# An antibody Fv against the Rieske iron-sulfur subunit

The starting design is an antibody Fv that sits mainly on loops of the cytochrome bc1 complex Rieske iron-sulfur subunit from Micrococcaceae. Nothing here rests on binding measurements; structures and effects alike are predicted.

Target: MGAAALGLAACGPSGPAEIPEATGKPEAVMKVSDLAVGSQASAAAGQTKLVLFRPSEKEVLAFSAVCTHAGCEVTPGSENRFHCPCHESWFKAEDGTVISGPANAPLPRFACEIKGEDILVYI

Starting design: VH: EVQLVQSGAEVKKPGESLKISCKGSGYTFTDSAIGWVRQMPGKGLEWMGMIFIDSSKIRYSPSFQGQVTISADKSITTAYLQWSSLKASDTAMYYCARLDLRTPDFKLDPWGQGTLVTVSS VL: DIVMTQTPLSSPVTLGQPASISCRSSQSLENLAGNNLLSWLQQRPGQPPRLLIYKADSRFSGVPDRFSGSGAGTDFTLKISRVEAEDVGVYYCMQMFGYPHTFGGGTKVEIK

Predicted starting complex, target first:
């Protein structure tokens, strides 16, 4: 429905973005062994810049690295937070919601999975 | 009217301390960052650093890290630039400028009127 | 540090004639949203800098339409379509893509 698009335009530091359905071809963005449990990493799927968080052995979370304030690159931060250094916006690594700074919308999310030795992200 | 008003000119001797101010008015101070820019006599502009008012996070240019202290007092909407021990080479005009964080536009406006600091023996 | 190279250093111009100022960065200033994080500032004699153009081509409020910015990536231009006496001063480009933020060396526009 069209209401979801309007809701995104109006959102401030609100609840998490929805994870789109995993359709089409996933991309391998890094090896599971390169992302320790509790760690974050920058990654890319083609031209799409990503930040990843691995909260547990079987779970990896994927987010757009495009800061929702001004479009700068969001990078791994500290203490389960992602950081945009342009204007000091901070986002929760567990769900992409805004903690602080001028950003007022959560980071968009992508479906991802661990398959064999690879972390795969659906764009 | 959105304004940044800086403290007046200073004449100092080497080794003295100094704290100059930049007072914002006409807008919500915590929705901004304040940057400091040096202009040495007859020279161009140099970015010294910036303070994000709400978070109190500070970014220094490497050339000025450890040379100056940037701070702010939210209660009186004022940012500061300070030296613990001035050198003759600190003689310059110092400007503050506002970055409005409410828009994604990267606009540095307004600029303060400048504070001339003269350091001579 | 991102190096900003401005040319020319001096631009003497006949009143009513155009002026063009170039700014080149040592790396792309385009962020992930496609915005080029380059500003143009004017400093009239004895005055603080003032914002003319932000995001490479957006004219700031109150700036006359004879000022225009263009360019992307690493190459940027400020044009003054018809120079007026009040346009005398030094013009700087400034990048806000990365820390530290850096300026071009300045271009002096003057009436000949």
């Amino acid at each position: 429905m069209g209401a979801a698009a309007l809701g995104l335009a109006a959102c401030g530091p609100s609840g998490p973005a929805e994870i789109p359905e995993a359709t089409g071809k996933p991309e391998a963005v890094m090896k599971v062994s390169d992302l320790a449990v509790g760690s974050q990493a920058s990654a890319a799927a083609g031209q799409t810049k990503l930040v990843l968080f691995r909260p547990s052995e079987k779970e990896v979370l994927a987010f757009s690295a495009v800061c929702t304030h001004a479009g700068c690159e969001v990078t791994p931060g500290s203490e389960n937070r992602f950081h945009c250094p342009c204007h000091e916006s901070w986002f929760k690594a567990e769900d992409g919601t805004v903690i602080s700074g001028p950003a007022n919308a959560p980071l968009p999310r992508f479906a991802c999975e661990i398959k064999g030795e690879d972390i795969l992200v659906y764009i | 009217e959105v304004q940044l008003v800086q403290s007046g000119a200073e004449v100092k001797k080497p080794g003295e301390s100094l704290k100059i101010s930049c007072k914002g008015s006409g807008y919500t101070f915590t929705d901004s960052a304040i940057g400091w820019v040096r202009q040495m006599p007859g020279k161009g502009l140099e970015w010294m650093g910036m303070i994000f008012i709400d978070s109190s996070k500070i970014r220094y240019s490497p050339s000025f890290q450890g040379q100056v202290t940037i701070s702010a007092d939210k209660s009186i909407t004022t940012a500061y630039l300070q030296w613990s021990s001035l050198k003759a080479s600190d003689t310059a005009m110092y400007y503050c400028a506002r970055l409005d964080l409410r828009t994604p536009d990267f606009k540095l406006d307004p600029w303060g009127q400048g504070t001339l600091v003269t350091v001579s023996s | 540090d991102i190096v900003m190279t401005q040319t020319p250093l001096s631009s003497p111009v006949t009143l009513g004639q155009p002026a063009s100022i170039s700014c080149r960065s040592s790396q792309s200033l385009e962020n992930l949203a496609g915005n080029n994080l380059l500003s143009w500032l004017q400093q009239r004699p004895g005055q603080p800098p003032r914002l003319l153009i932000y995001k490479a081509d957006s004219r700031f409020s109150g700036v006359p339409d004879r000022f225009s910015g263009s360019g992307a990536g690493t190459d940027f231009t400020l044009k003054i379509s018809r120079v007026e006496a009040e346009d005398v001063g030094v013009y700087y480009c400034m990048q806000m893509f990365g820390y530290p933020h850096t300026f071009g060396g300045g271009t002096k526009v003057e009436i000949k």

The prefixes H: and L: mark the binder's heavy and light chains, and unprefixed residues belong to the target. Numbering is sequential along each chain.

CDR-H3 lies across His69, Ala70, Cys72, His87 and Pro102, while CDR-H2 meets His87 and Glu88. CDR-L1 holds the backbone around Gly71, and CDR-L3 reaches Cys86. Each candidate is made from and compared with the parent, the best design so far.

## CDR-H3 and the outlying CDR-L2

Q: H:Leu101 rests against His87 and Pro102 and makes a backbone hydrogen bond to His69. What does H:L101W do?

A: It is predicted to impair binding severely, and the complex cannot be modelled reliably. The indole is probably too bulky for the space leucine fills.

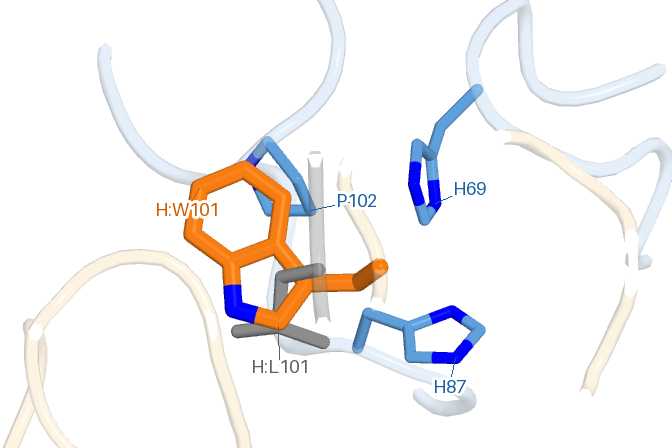
H:L101W beside His69, His87 and Pro102, with the old side chain gray, the new one orange and target residues blue. Each close-up shows one of several predicted models, with close polar atoms joined by dashes; the text follows the consensus of the predictions, so the two can differ.

Q: Neither H:Lys107 nor H:Leu108 touches the target consistently. What follows from H:K107E with H:L108Y?

A: Predicted binding is essentially unchanged, and the parent stays. The new residues also make no lasting contact, which may be why even a charge reversal is tolerated.

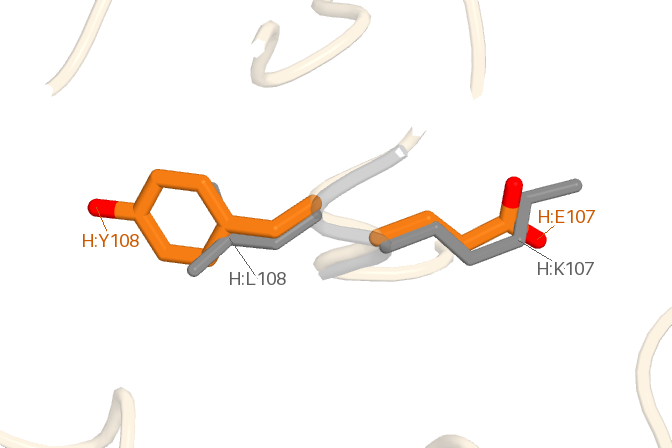
H:K107E and H:L108Y, with no target residue near enough to draw.

Q: L:Asp57 and L:Phe60 in CDR-L2 also lack stable contacts. What about L:D57S with L:F60A?

A: The pair is predicted to leave binding much as it is, and is not kept. Neither replacement engages the target, so these positions appear peripheral.

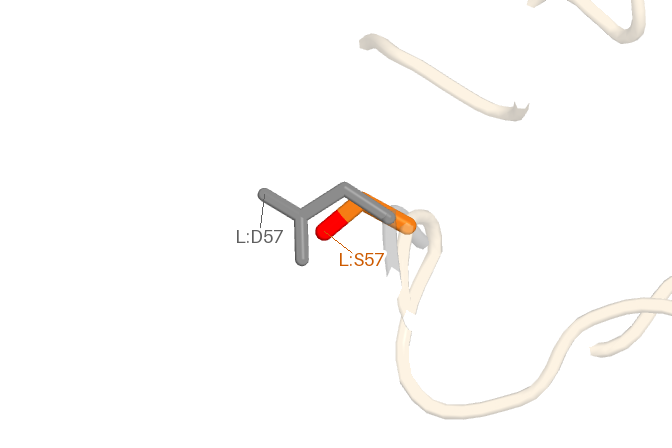
L:D57S, with no target residue within drawing range.

## Around His87, Glu88 and Gly71

Q: H:Lys57 lies against Glu88, and H:Phe106 spans Ala70, Cys72 and His87. How does H:K57R with H:F106V fare?

A: This candidate is predicted to improve binding and becomes the parent. Arginine adds a salt bridge to Glu88, while valine touches only His87. Elsewhere, L:Tyr99 settles against Cys86, and L:Ala33 loses its backbone hydrogen bond with Gly71. Either charge pairing or reduced bulk could be responsible; this candidate alone cannot separate them.

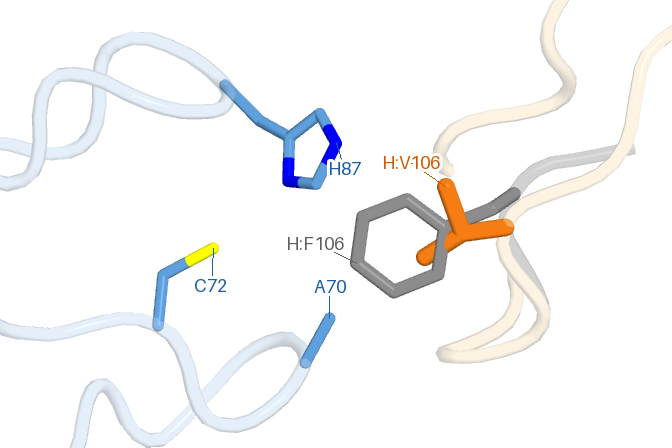
H:F106V with Ala70, Cys72 and His87.

Q: H:Leu101 meets His69, His87 and Pro102, while L:Asn31 touches Gly71 and hydrogen-bonds to the Ala70 backbone. What if H:L101Q and L:N31L come together?

A: Binding is predicted to be greatly impaired, with no dependable placement of the Fv. Glutamine makes a hydrophobic contact polar, and leucine cannot supply asparagine's side-chain hydrogen bond. Either change might account for the loss.

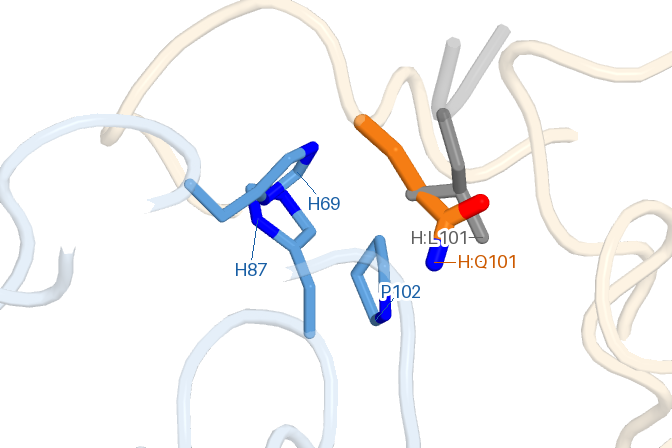
H:L101Q among His69, His87 and Pro102.

Q: L:Ala33 now only grazes Gly71. What is the effect of L:A33Q?

A: The mutation is predicted to impair binding sharply, leaving the pose uncertain. Plausibly, a long side chain finds no room so near the target's backbone. A light contact need not mean free space.

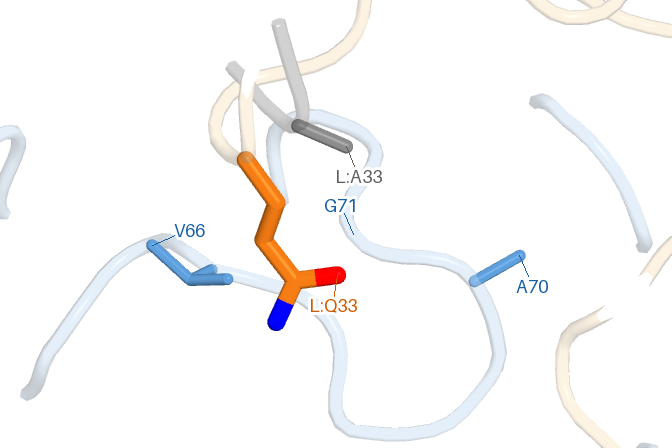
L:A33Q near Val66, Ala70 and Gly71.

Q: H:Phe52 leans on His87 and Glu88. What happens with H:F52S?

A: A large impairment of binding is predicted, and no trustworthy arrangement emerges. Small, polar serine probably cannot replace the broad surface that the ring offers these residues.

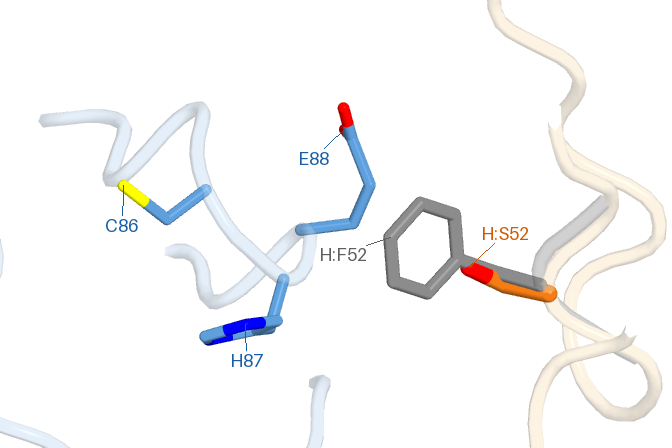
H:F52S overlaid on the parent's pose, with Cys86, His87 and Glu88.

Q: H:Arg59 forms a salt bridge with Glu88 and a hydrogen bond to the Pro85 backbone, and H:Pro104 contacts Ala70. What comes of H:R59I with H:P104N?

A: Together they are predicted to impair binding heavily, and the new contacts cannot be assigned. Isoleucine can make neither of arginine's polar interactions, while losing proline may loosen CDR-H3. Each mutation's share is unknown.

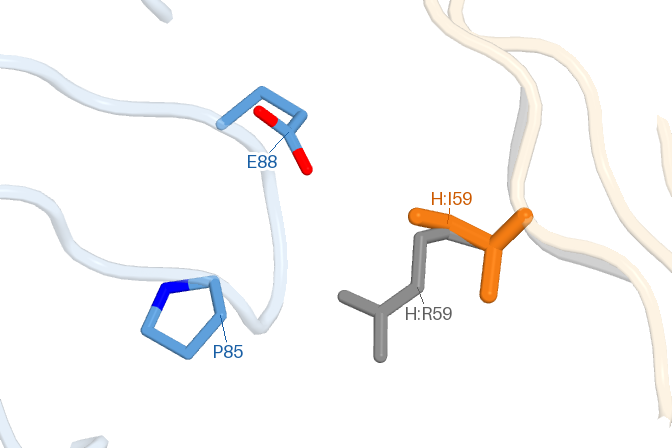
H:R59I superimposed on the parent's pose, beside Pro85 and Glu88.

Q: H:Arg57 pairs with Glu88. L:Leu32 nestles among Lys49, Val66 and Glu73, its backbone hydrogen-bonded to that of Gly71. How do H:R57H and L:L32I affect the complex?

A: Predicted binding is badly impaired, and the Fv has no convincing position. Histidine is shorter than arginine and mostly neutral, so it may suit Glu88 poorly. Isoleucine branches close to the backbone and could disturb the Gly71 bond. Either or both may matter.

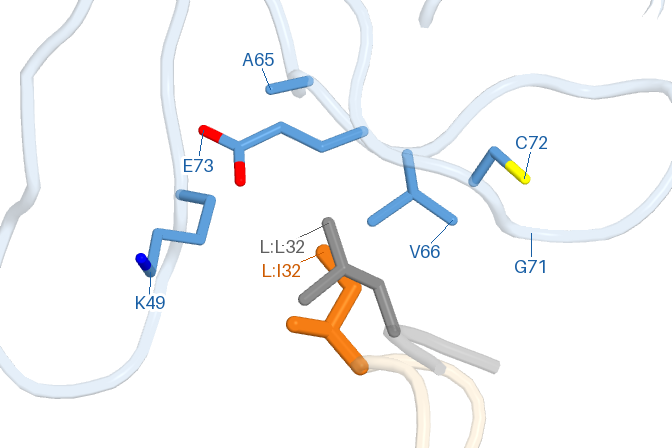
L:L32I placed on the parent's pose, with Lys49, Ala65, Val66, Gly71, Cys72 and Glu73.

## CDR-H3 and CDR-L3 along Ala70 and Cys86

Q: H:Arg102 has no persistent target contact, and H:Val106 touches His87. Where do H:R102D and H:V106F lead?

A: Binding is predicted to stay about level, so the parent is retained. Phenylalanine reaches Ala70, Cys72, Cys86 and His87, and L:Ala33 regains its Gly71 bond. H:Arg59 now presses against Glu88, and H:Arg57 against Trp90. However, H:Arg57 loses its salt bridge, and H:Thr103 loses a backbone hydrogen bond to His69. Gains and losses may cancel, and the charge reversal could mask an effect of the ring.

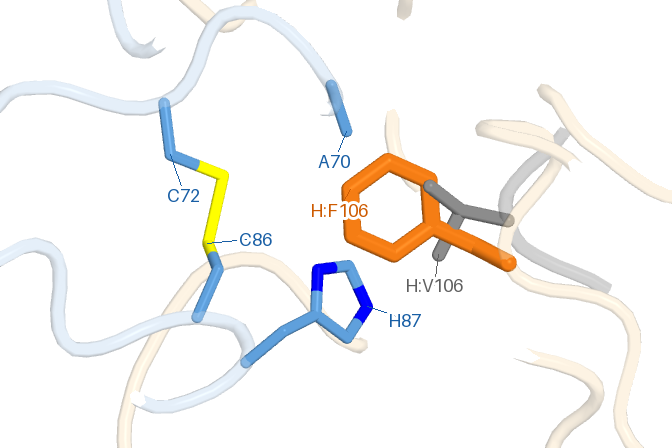
H:V106F with Ala70, Cys72, Cys86 and His87.

Q: L:Tyr99 sits against Cys86 and hydrogen-bonds to its backbone. What does L:Y99M bring?

A: It is predicted to impair binding drastically, leaving the interface unresolved. Methionine has neither the ring nor the hydroxyl, so it probably cannot reproduce this combination of packing and hydrogen bonding.

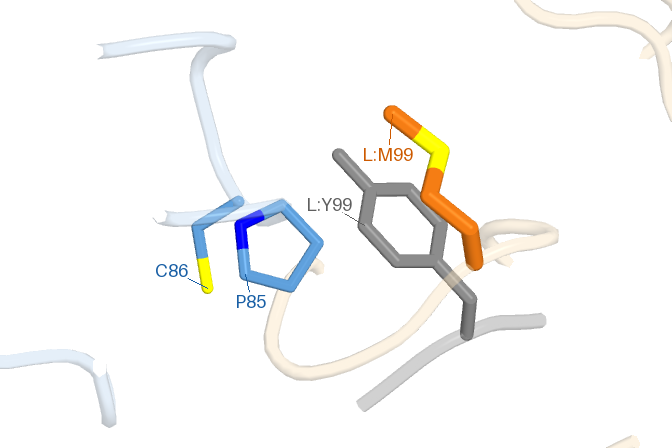
L:Y99M next to Pro85 and Cys86.

Q: H:Pro104 contacts Ala70, whereas L:Phe60 makes no regular contact. What of H:P104T with L:F60A?

A: The prediction is strongly impaired binding, without a reliable pose. Because L:F60A is tolerated in an earlier pairing, suspicion falls on the loss of proline, whose ring may hold CDR-H3 in shape.

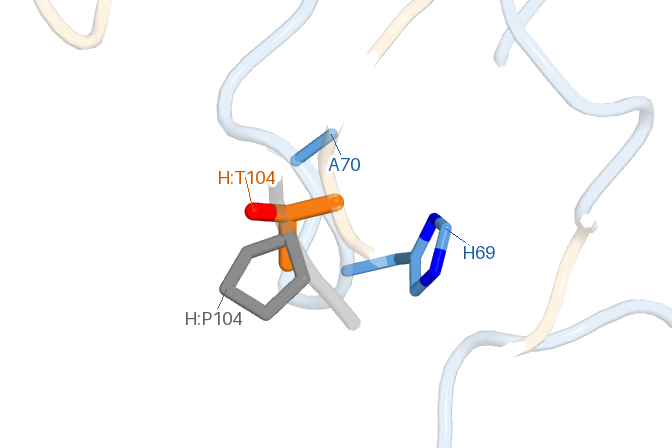
H:P104T beside His69 and Ala70.

## CDR-H2 beside Glu88

Q: H:Arg57 lies along Glu88 and forms a salt bridge with it. What does the reversion H:R57K do?

A: Lysine is predicted to improve binding, and this candidate becomes the parent, still carrying H:Val106. Contact with Glu88 remains but the salt bridge goes, so the contacts do not explain the gain. The result suggests that the earlier paired improvement comes from H:F106V.

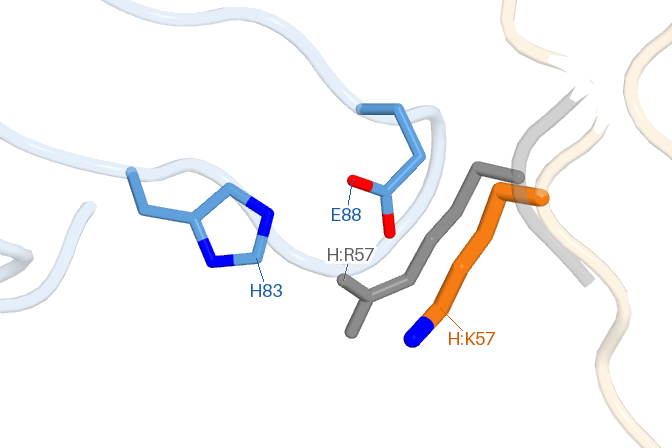
H:R57K with His83 and Glu88.

Q: H:Ser55 just brushes Glu88. How does H:S55F compare?

A: It is predicted to impair binding, though less than the other setbacks do. The ring finds a new contact with Ser100, but that small polar residue may offer too little to repay the added hydrophobic bulk.

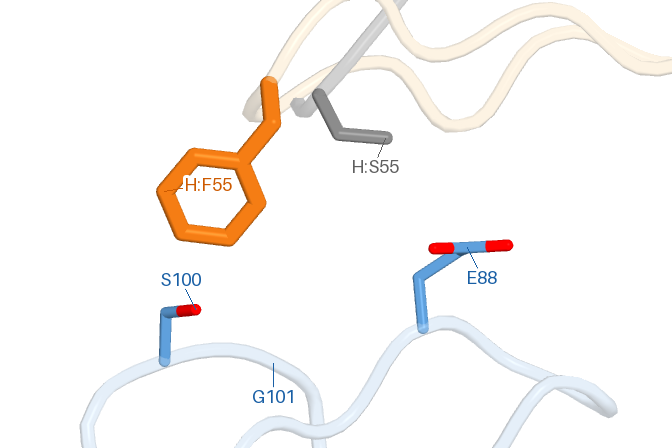
H:S55F near Glu88, Ser100 and Gly101.

## Around His69 and Cys86

Q: H:Leu101 still meets His69, His87 and Pro102, and L:Tyr99 still touches and hydrogen-bonds to Cys86. What results from H:L101Y with L:Y99F?

A: Binding is predicted to be severely impaired, and no clear pose is found. Tyrosine may crowd the leucine site, as tryptophan seems to, while phenylalanine lacks the hydroxyl for bonding to Cys86. The pairing leaves the cause open.

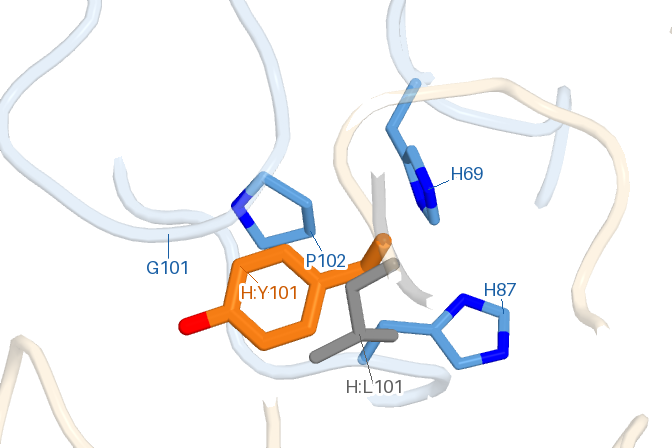
H:L101Y among His69, His87, Gly101 and Pro102.

Q: H:Leu99 makes glancing contact with His87, and H:Pro104 rests on Ala70. What do H:L99T and H:P104Q produce?

A: They are predicted to impair binding greatly, and the parent stands. Threonine makes no stable contact, while glutamine touches His69 and hydrogen-bonds to the backbones of Thr68 and His69. These new bonds apparently cannot offset what is lost, perhaps proline's rigidity or leucine's support of the loop.

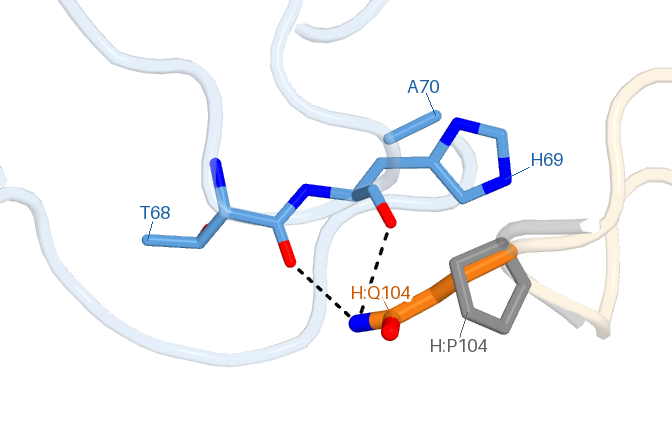
H:P104Q with Thr68, His69 and Ala70.

## The whole interface

The best design overall is: VH: EVQLVQSGAEVKKPGESLKISCKGSGYTFTDSAIGWVRQMPGKGLEWMGMIFIDSSKIRYSPSFQGQVTISADKSITTAYLQWSSLKASDTAMYYCARLDLRTPDVKLDPWGQGTLVTVSS VL: DIVMTQTPLSSPVTLGQPASISCRSSQSLENLAGNNLLSWLQQRPGQPPRLLIYKADSRFSGVPDRFSGSGAGTDFTLKISRVEAEDVGVYYCMQMFGYPHTFGGGTKVEIK

It differs from the start only by H:F106V, which is therefore predicted to improve binding greatly in that background. Its modelled interface carries moderate confidence. Valine may let the neighbouring loops settle better, although restoring phenylalanine alongside H:Asp102 and H:Arg57 changes little, so the benefit may depend on context.

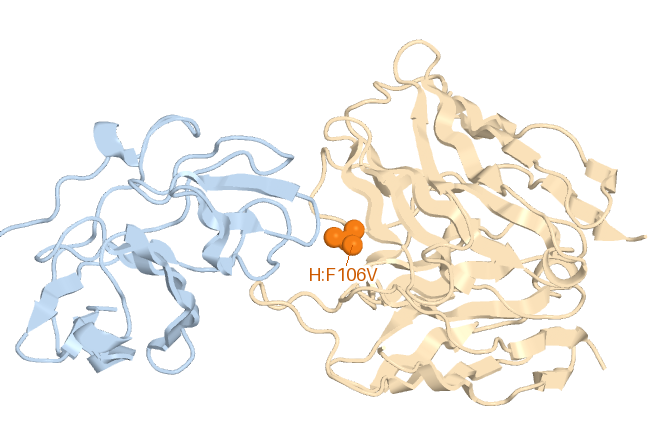
The final complex, with the target pale blue, the binder pale orange and the H:F106V side chain as orange spheres.

For this target, the predictions favor closely fitted hydrophobic residues around His87: aromatic H:Phe52, medium-sized H:Leu101 and compact H:Val106. They also favor polar groups that reach the target's backbone, with H:Arg59 at Pro85, L:Tyr99 at Cys86 and L:Asn31 at Ala70. Glu88 is best served by the H:Arg59 salt bridge, with H:Lys57 preferred to arginine nearby. Rigid H:Pro104 suits Ala70, while L:Leu32 and small L:Ala33 suit the Gly71 region. The evidence for H:Arg59, H:Pro104, L:Asn31 and L:Leu32 comes from their contacts and from paired mutations only.

The predictions argue against adding bulk at H:Leu101, L:Ala33 or H:Ser55, removing the rings of H:Phe52 or L:Tyr99, and replacing H:Pro104. They give little reward for changes outside the interface, and they favor overall fit above simply adding contacts.